Reading a carrier domain's surface through a nanobody, one mutation at a time

The target has a single tryptophan, and it sits in the middle of the site studied here. It lies at the end of a helix, surrounded by methionine, leucine, isoleucine and valine, with a few charged residues around the edge of this greasy patch. A binder has to cover the oily centre and still satisfy the polar rim.

The target is a carrier domain-containing protein from an Anaerolineae bacterium, and the chain used may be only one domain of it. Carrier domains typically hold a cofactor on a conserved serine, to which growing molecules are attached. The binder is a nanobody, a single antibody domain that makes contact mostly through three loops, CDR1, CDR2 and CDR3. Every structure and every effect on binding described here was computed, not measured.

Target sequence: MPASPLLSLDDFCRLIANELQLDLGAVRPEARFVEDLLVDSIRMVDLLLRLEEMQITFPIEAMWDVKTVEDAYRAYMQGASAGGQAPAEARAG

Starting nanobody: QVQLVESGGGLVQPGGSLRLSCVASGFTLSNYIVNWFRQAPGKEREFVAGVIVFVGRTYYADSVKGRFTVSRDDAKNTVYLQMNSLKPEDTGVYYCKRILLGSDDSLWGQGTQVTVSS

In silico complex, binder last:
């Protein structure tokens, strides 16, 4: 099974904006999903499940504590770091 | 007025089974994630299993996969933890916790003791 390249923070924010159908300008790393982006709990779960279908998974311990977009990215990076991948921004090109 | 109440704990021999219940009062579980945690004496609480109630998606710690099952009964506003093939290392106080994904909103139950011993 081919390994996907590690998403950069910018690419991660773009993915989140697309999946939640939100303006990319609003989906900043510091934005809180519930308080700032007004994403309710059903949409948060839907997002989690869609990301899992894309092979983007989170360590169980980190998944429950996500509040902001950067929290989610940090959790993603935590799982990917255990897998040995580098962020997409760190790749040549 | 809002609370979670665990029940069903007890003393059981290794290899035995127990079913724990987590009953919600003052709110409806269907909108939440319900996780089970356990705490052995002198140790930190650890995640055991959970369910995203409205979709029925379940998650399990590696140490309990294949032995424990989470289920729900929406009519009774209850989440269950069926524990089979119990081992002494499963001993501890079991807590349920309600969570909203992406939020600080959470609530713990009071816990129920499970003791697996000869």
């Amino acid at each position: 099974m081919p390994a996907s390249p590690l998403l950069s923070l910018d690419d991660f924010c773009r993915l989140i904006a697309n999946e939640l159908q939100l303006d990319l300008g609003a989906v900043r790393p510091e934005a809180r999903f519930v308080e700032d982006l007004l994403v309710d709990s059903i949409r948060m779960v839907d997002l989690l499940l869609r990301l899992e279908e894309m092979q983007i998974t989170f360590p169980i311990e980190a998944m429950w504590d996500v509040k902001t977009v950067e929290d989610a990215y940090r959790a993603y990076m935590q799982g990917a770091s255990a897998g040995g991948q580098a962020p997409a921004e760190a790749r040549a090109g | 007025q809002v609370q979670l109440v665990e029940s069903g704990g007890g003393l059981v021999q290794p290899g035995g089974s127990l079913r724990l219940s987590c009953v919600a009062s003052g709110f409806t579980l269907s909108n939440y994630i319900v996780n089970w945690f356990r705490q052995a004496p002198g140790k930190e609480r650890e995640f055991v299993a959970g369910v995203i109630v409205f979709v029925g998606r379940t998650y399990y710690a590696d140490s309990v996969k294949g032995r424990f099952t989470v289920s729900r009964d929406d009519a009774k506003n209850t989440v269950y933890l069926q524990m089979n093939s119990l081992k002494p290392e499963d001993t501890g106080v079991y807590y349920c916790k309600r969570i909203l994904l992406g939020s600080d909103d959470s609530l713990w139950g009071q816990g129920t003791q499970v003791t697996v011993s000869s």

Residues are numbered sequentially along each chain, not by an antibody numbering scheme. The tryptophan is W64 of the target. In the starting model, I33 and N35 from CDR1, Y59 from CDR2 and I99 from CDR3 all touched it. Binder residue L101, in CDR3, reached M44, V45 and L48 of the target, while I52 in CDR2 touched V45. At the rim, the binder's R57 formed a salt bridge with the target's E52, and its D104 formed one with K67. The backbone of G102 hydrogen-bonded to the backbone of the target's V66.

1. The first variant combined four mutations, N35→M/F54→M/V55→I/L101→W. N35 in CDR1 lay against the target's W64. In CDR2, F54 had only marginal contact with I42, and V55 only marginal contact with V45 and L49. L101 in CDR3 sat on M44, V45 and L48. Together the changes were predicted to be beneficial, and the variant became the template. M35 stayed on W64, M54 now rested on I42, and I55 settled against V45 and L49. W101 spread over M44, L47, L48, F58, M63 and V66, and its side chain hydrogen-bonded to the backbone of M63. G102 also gained backbone hydrogen bonds with F33 and V34, and L100 made contact with V34. The larger nonpolar surface probably suited this oily patch, but the four mutations were made together, so none can be credited alone.

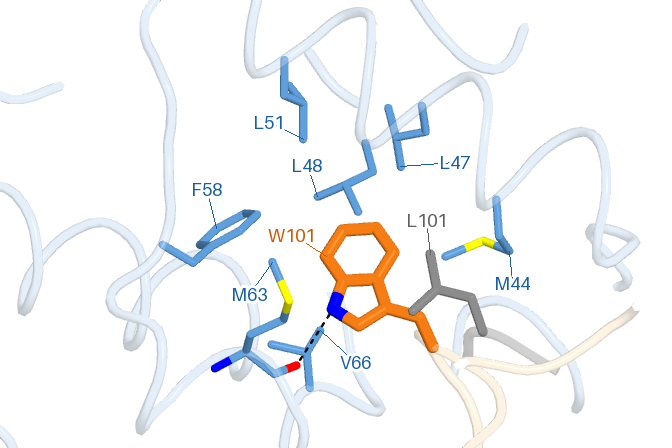
L101→W in close-up, with the old side chain in gray, the new one in orange and target residues M44, L47, L48, L51, F58, M63 and V66 in blue. The close-ups each come from a single predicted structure, whose polar contacts are dashed; some don't hold up in repeat predictions, and the text doesn't count them.

2. Next came Y59→N, at a CDR2 position where the tyrosine rested on the target's M63. The variant ranked lower than the template, which was kept. N59 touched I60 instead of M63, and the hydrogen bond from W101 to the backbone of M63 disappeared. A likely reason is that asparagine, small and polar, offers much less nonpolar surface than tyrosine to a greasy neighbourhood.

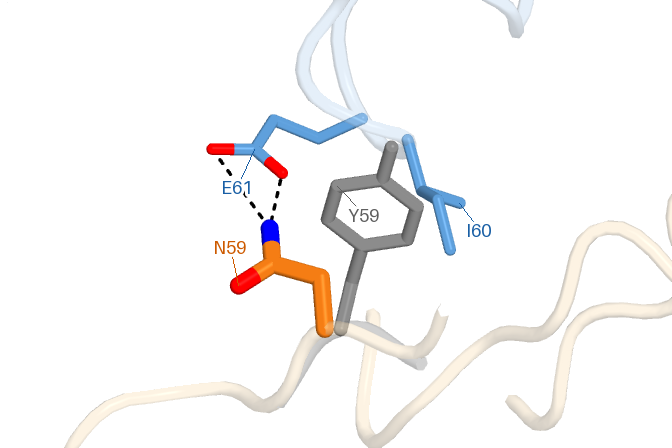
Y59→N near target residues I60 and E61, with the old binder laid onto the new pose.

3. I99→F changed a CDR3 residue whose side chain lay against the target's W64. Predicted affinity fell sharply, and the mutation was not carried forward. The model gave no reliable placement of the variant on the target, so there are no new contacts to interpret. Phenylalanine is nonpolar like isoleucine but larger, so a lack of room beside W64 is one possible explanation.

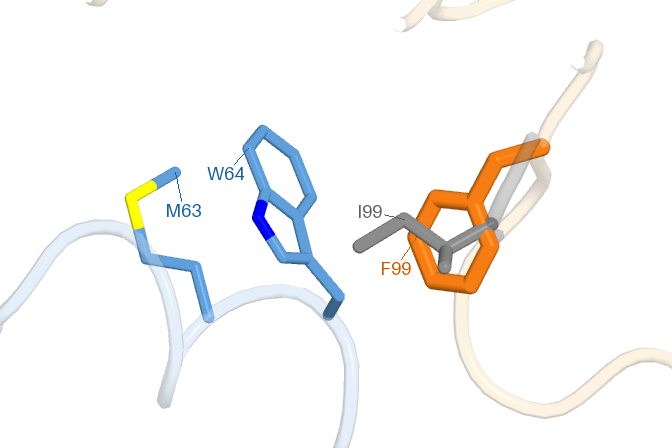
I99→F near target residues M63 and W64.

4. G102→Y placed a large aromatic side chain at the CDR3 glycine whose backbone hydrogen-bonded to the backbones of the target's F33, V34 and V66. It was predicted to be strongly deleterious, and the template stood. The modelled complex could not be placed with confidence. Glycine has no side chain, so the added bulk may have kept the two backbones from coming close enough to pair.

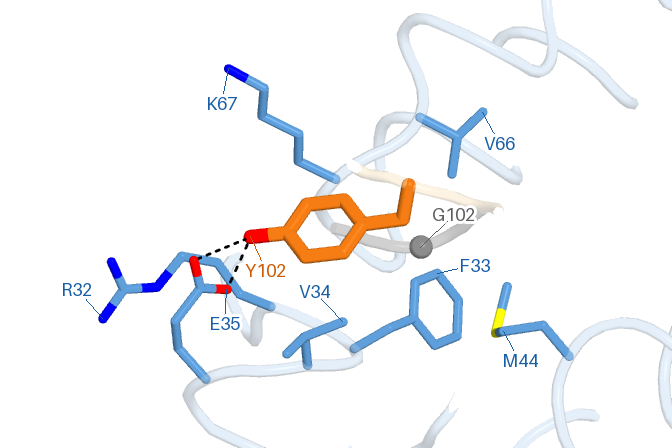
G102→Y near target residues R32, F33, V34, E35, M44, V66 and K67.

5. I99→T returned to the CDR3 isoleucine that covered the target's W64, this time with a smaller and more polar side chain. The variant ranked below the template, though by less than the phenylalanine variant at the same position had. T99 kept only a faint contact with W64. The most likely cause is the loss of nonpolar surface against the tryptophan.

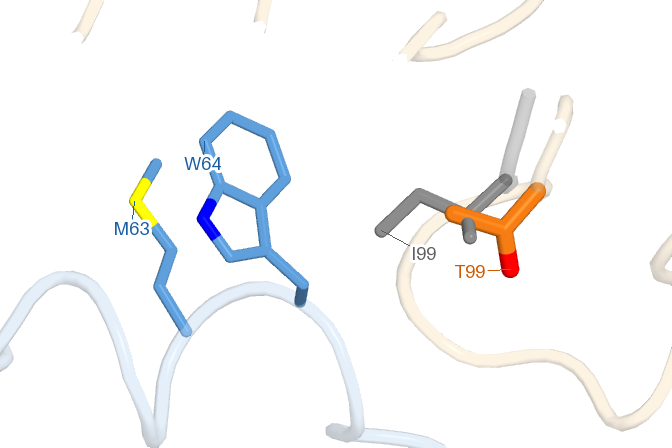
I99→T near target residues M63 and W64.

6. S103→G removed a side chain from CDR3. The serine had rested on the target's V34 and hydrogen-bonded to E35. The change was predicted to be deleterious, so S103 stayed. G103 was left with only slight contact with V34, E35, V66 and K67. Elsewhere, N31 of the binder gained a hydrogen bond to the target's S41, while L100 lost its contact with that serine. Glycine has no side chain with which to replace the hydrogen bond to E35, which may account for much of the drop.

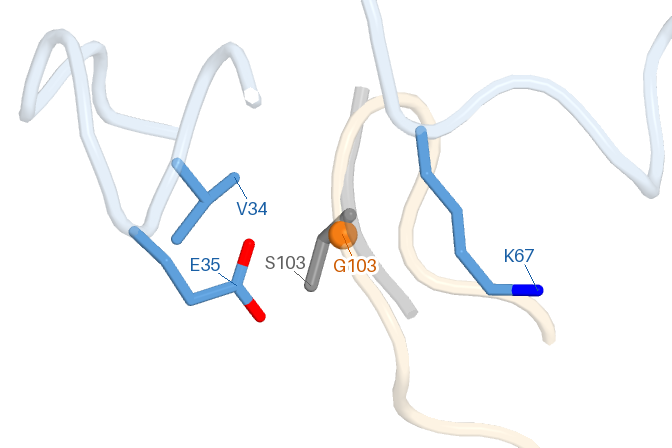
S103→G near target residues V34, E35 and K67.

7. S103→I tested a bulkier, fully nonpolar side chain at the same CDR3 position, again in place of the serine that touched V34 and hydrogen-bonded to E35. Predicted affinity fell steeply, and the template was unchanged. No trustworthy pose emerged. Isoleucine might have suited V34, but it cannot hydrogen-bond to E35 through its side chain, and it takes up more space than serine.

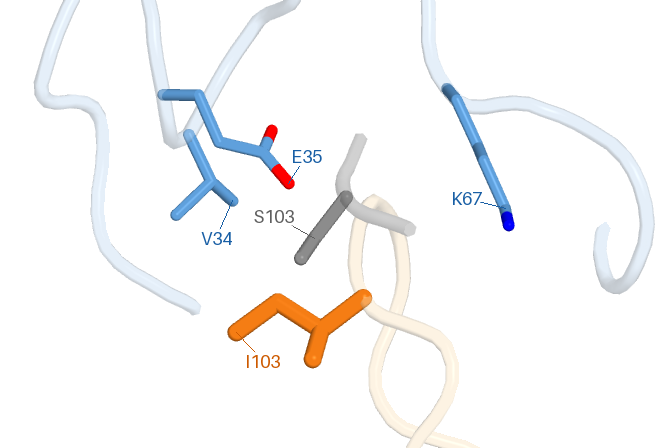
S103→I near target residues V34, E35 and K67.

8. G102→Q gave the CDR3 glycine a flexible polar side chain. As before, what stood to be disturbed was the backbone pairing with the target's F33, V34 and V66. The variant ranked far lower and was set aside. Its position on the target was not predicted reliably. Glutamine is polar where tyrosine is aromatic, yet both fared badly, which suggests that having a sizeable side chain here mattered more than its chemistry.

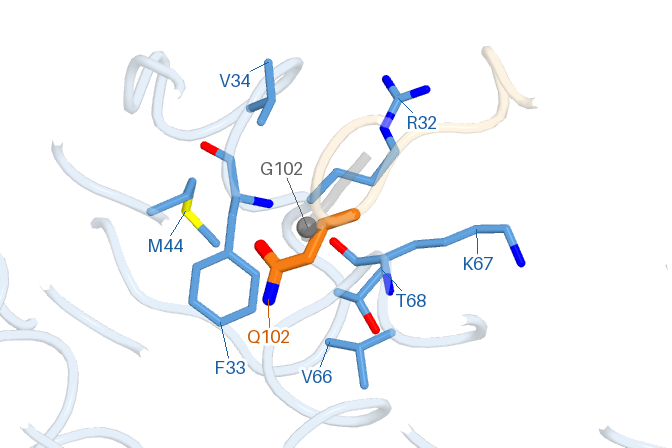
G102→Q near target residues R32, F33, V34, M44, V66, K67 and T68, with the variant laid onto the earlier design's pose.

9. G102→L tried a purely nonpolar side chain at that glycine, where the binder's backbone met those of F33, V34 and V66. This too was predicted to be strongly deleterious, and G102 remained in the template. Once more the model did not settle on a dependable arrangement. The greasy surroundings did not rescue leucine, which fits the idea that there is little spare room at this point of CDR3.

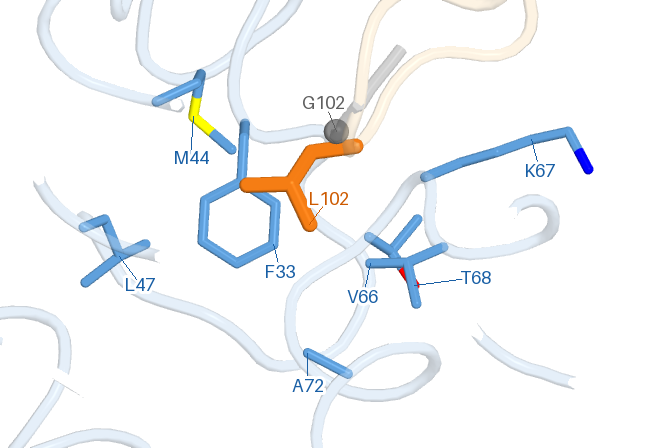
G102→L near target residues F33, M44, L47, V66, K67, T68 and A72, with the variant laid onto the earlier design's pose.

10. I55→P went into CDR2, where the isoleucine lay against the target's V45 and L49. The predicted effect was strongly deleterious, and I55 was retained. This time the complex could be modelled: P55 still touched L49 but no longer V45, and the neighbouring M54 lost its contact with I42. Proline stiffens the backbone, which may have shifted this stretch of the loop away from the helix.

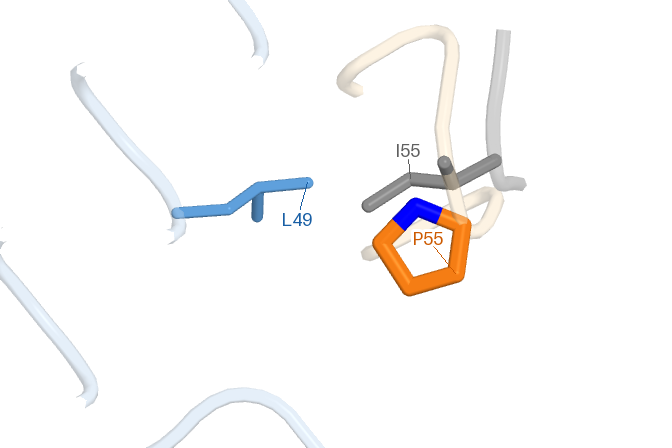
I55→P near target residue L49, with the old binder laid onto the new pose.

11. I52→L/I55→P/R57→P/Y59→F changed four CDR2 residues at once. In the template, I52 touched the target's V45, I55 touched V45 and L49, R57 formed a salt bridge with E52, and Y59 lay on M63. The combination ranked far below the template and was dropped. No confident complex was available to show where the new residues went. Losing the positive charge of R57 opposite E52 is a plausible contributor, but I55→P had already done badly alone, and the effects of the other three cannot be separated here.

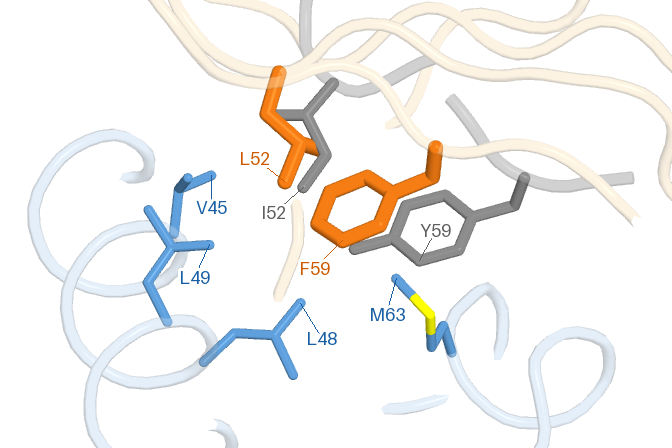
Y59→F and I52→L near target residues V45, L48, L49 and M63.

12. S103→N exchanged the CDR3 serine for a larger residue that is also polar. The serine was still in contact with the target's V34 and hydrogen-bonded to E35. Predicted affinity dropped by a large margin, and the serine was kept. The binding pose was too uncertain to interpret. Since asparagine can also form hydrogen bonds, polarity alone was evidently not enough in the model, and its extra size may have been the problem.

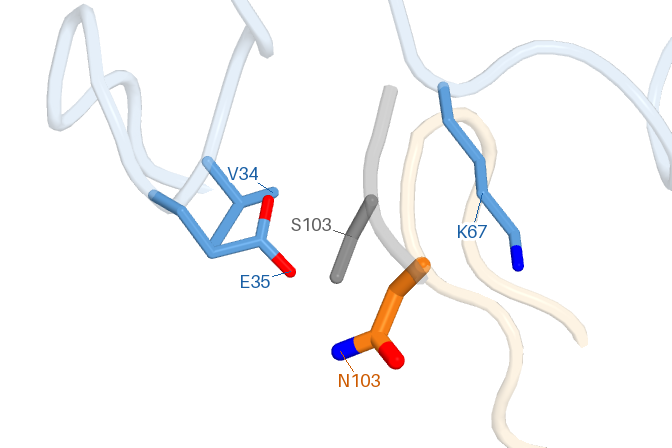
S103→N near target residues V34, E35 and K67.

13. N31→Q lengthened a polar CDR1 side chain that lay against the target's S41. The mutation was predicted to be beneficial, and the variant with Q31 became the new template. Curiously, Q31 itself had less contact with S41 than N31 did. M54 moved onto S41 while L100 moved off it. These small exchanges do not clearly explain the gain.

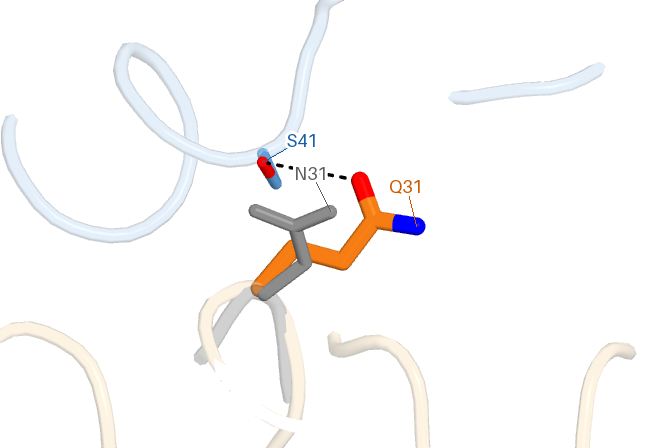
N31→Q near target residue S41.

14. I52→N/I55→D/Y59→P/L100→G spanned CDR2 and CDR3. In the new template, I52 lay on the target's V45 and M63, I55 on V45 and L49, Y59 on I60 and M63, and L100 on V34. The variant ranked much lower, and none of its mutations was carried forward. It yielded no dependable model of the interface. All four replacements gave up nonpolar side-chain surface facing a nonpolar patch, a likely reason for the loss, though their separate shares are unknown.

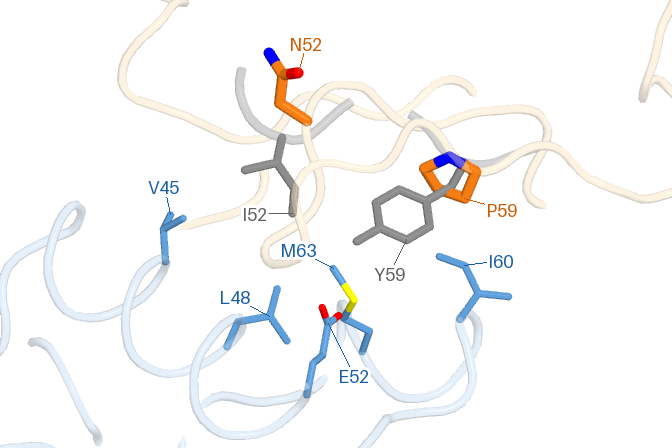
Y59→P and I52→N near target residues V45, L48, E52, I60 and M63, with the variant laid onto the earlier design's pose.

15. M54→N/R57→K/G102→S/D104→Q touched both the greasy centre and the charged rim. M54 rested on the target's S41, I42 and V45, R57 formed a salt bridge with E52, and G102 paired through its backbone with F33, V34 and V66. D104 now formed a salt bridge with R32, and its backbone hydrogen-bonded to E35, although its negative charge also lay near that of E35. Together the mutations were predicted to be strongly deleterious, and the template was left as it was. There was no reliable pose from which to read the new contacts. The loss of D104's charge opposite R32 may have contributed, but the variant cannot separate that from the other changes.

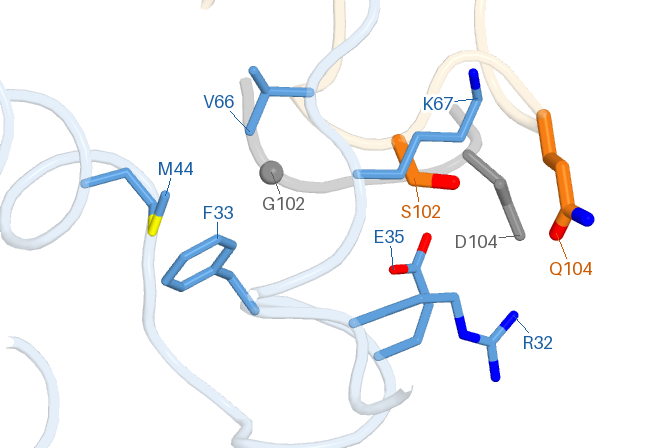
G102→S and D104→Q near target residues R32, F33, E35, M44, V66 and K67, with the variant laid onto the earlier design's pose.

16. S103→N was then repeated, now on the template carrying Q31. The serine's role had not changed: contact with the target's V34 and a hydrogen bond to E35. The variant again ranked far lower, and S103 survived. As in the earlier test, the complex was not placed with confidence. The altered CDR1 did not make asparagine acceptable, which is consistent with a tight space around position 103 itself.

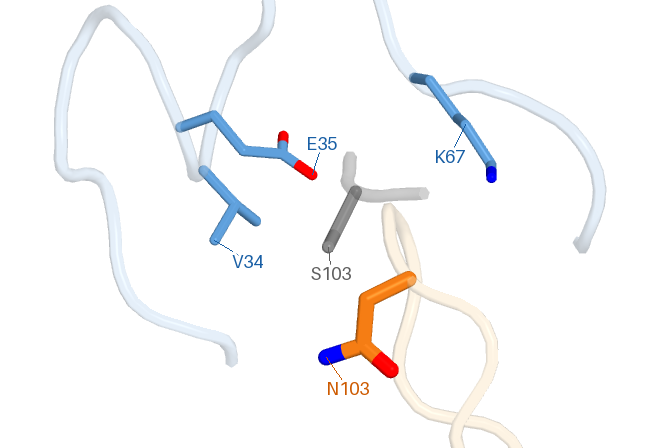
S103→N on the template carrying Q31, near target residues V34, E35 and K67.

17. D104→N isolated the question of charge at the end of CDR3. Asparagine is close to aspartate in size but neutral, while D104 held a salt bridge with the target's R32 and a backbone hydrogen bond to E35. Predicted affinity fell by a large margin, and the aspartate stayed. N104 lay on K67 instead, without the salt bridge or the hydrogen bond. L100 gained contact with S41, but M54 lost its contact with S41, I55 with V45, and Y59 with M63. The missing negative charge is the likeliest root of the loss. Easing the repulsion near E35 did not make up for it.

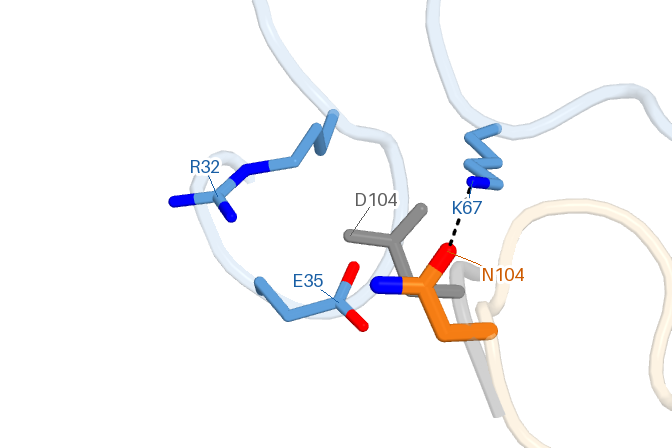
D104→N near target residues R32, E35 and K67.

18. S103→K put a long, positively charged side chain where the serine touched the target's V34 and hydrogen-bonded to E35. It was predicted to be strongly deleterious, and the template held. The model offered no firm placement. On charge alone, lysine might have been expected to suit the negative E35, so its length is the more likely obstacle.

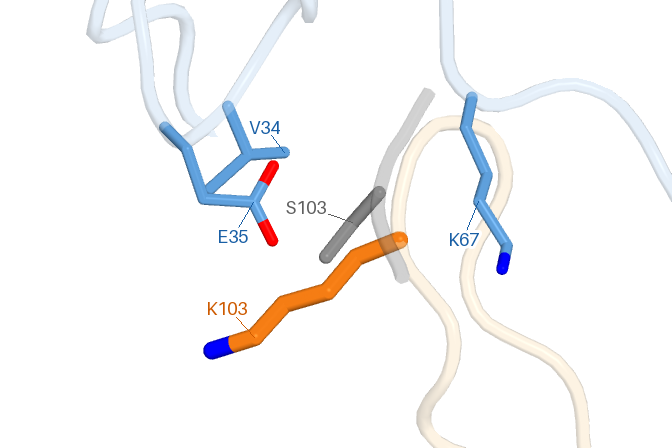
S103→K near target residues V34, E35 and K67.

19. I33→W enlarged a CDR1 side chain that, in the template, only grazed the target's M63. The variant ranked far higher and was carried forward. W33 lay against both L48 and M63. Its broad aromatic surface probably covered more of the greasy patch than isoleucine could.

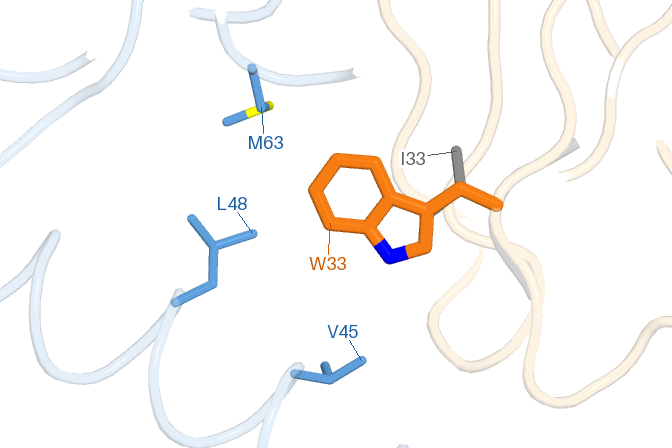
I33→W near target residues V45, L48 and M63.

This last variant was the best of the run, and it ranked far above the starting nanobody. It differs from the start by six mutations: N31→Q, I33→W, N35→M, F54→M, V55→I and L101→W.

Final nanobody: QVQLVESGGGLVQPGGSLRLSCVASGFTLSQYWVMWFRQAPGKEREFVAGVIVMIGRTYYADSVKGRFTVSRDDAKNTVYLQMNSLKPEDTGVYYCKRILWGSDDSLWGQGTQVTVSS

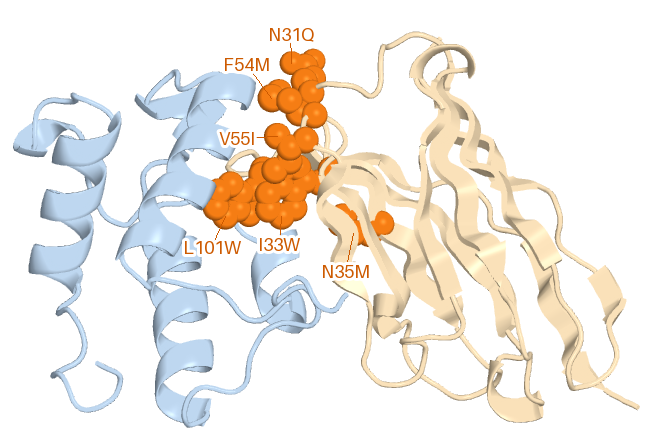
The whole final complex, with the target in pale blue, the binder in pale orange and the side chains that differ from the start shown as orange spheres.

What does this target want from a binder? Above all, the predictions favor broad nonpolar cover over its oily centre. At binder position 33, tryptophan is favored for reaching L48 and M63, and this is the clearest single gain. Tryptophan at 101 covers M44, L48, F58 and V66 while hydrogen-bonding to the backbone of M63, but it arrived together with M35, M54 and I55, so its own share is unknown. Beside W64, position 99 favors isoleucine: phenylalanine was perhaps too large, and threonine too polar.

In CDR2, tyrosine at 59 is favored over asparagine, and isoleucine at 55 over proline. Isoleucine at 52 and methionine at 54 also make nonpolar contacts, but their replacements were tested only in combinations. The same caution applies to L100, which touches V34, and to R57, whose positive charge matches the target's E52.

The tip of CDR3 appears far less forgiving. Position 102 should stay glycine, since tyrosine, glutamine and leucine each fared far worse alone, and serine did no better within a combination. Position 103 favors serine, small and able to hydrogen-bond to E35: glycine was worse, and isoleucine, asparagine and lysine were much worse. Position 104 needs a negative charge opposite R32, because even the similarly sized but neutral asparagine lost heavily. Glutamine at position 31 is favored over asparagine, though the contacts do not say why.

The predictions therefore advise against bulk at 102 and 103, against removing the charge at 104, and against trading nonpolar side chains for small or polar ones over the central patch. Whether the final nanobody binds in reality remains to be tested.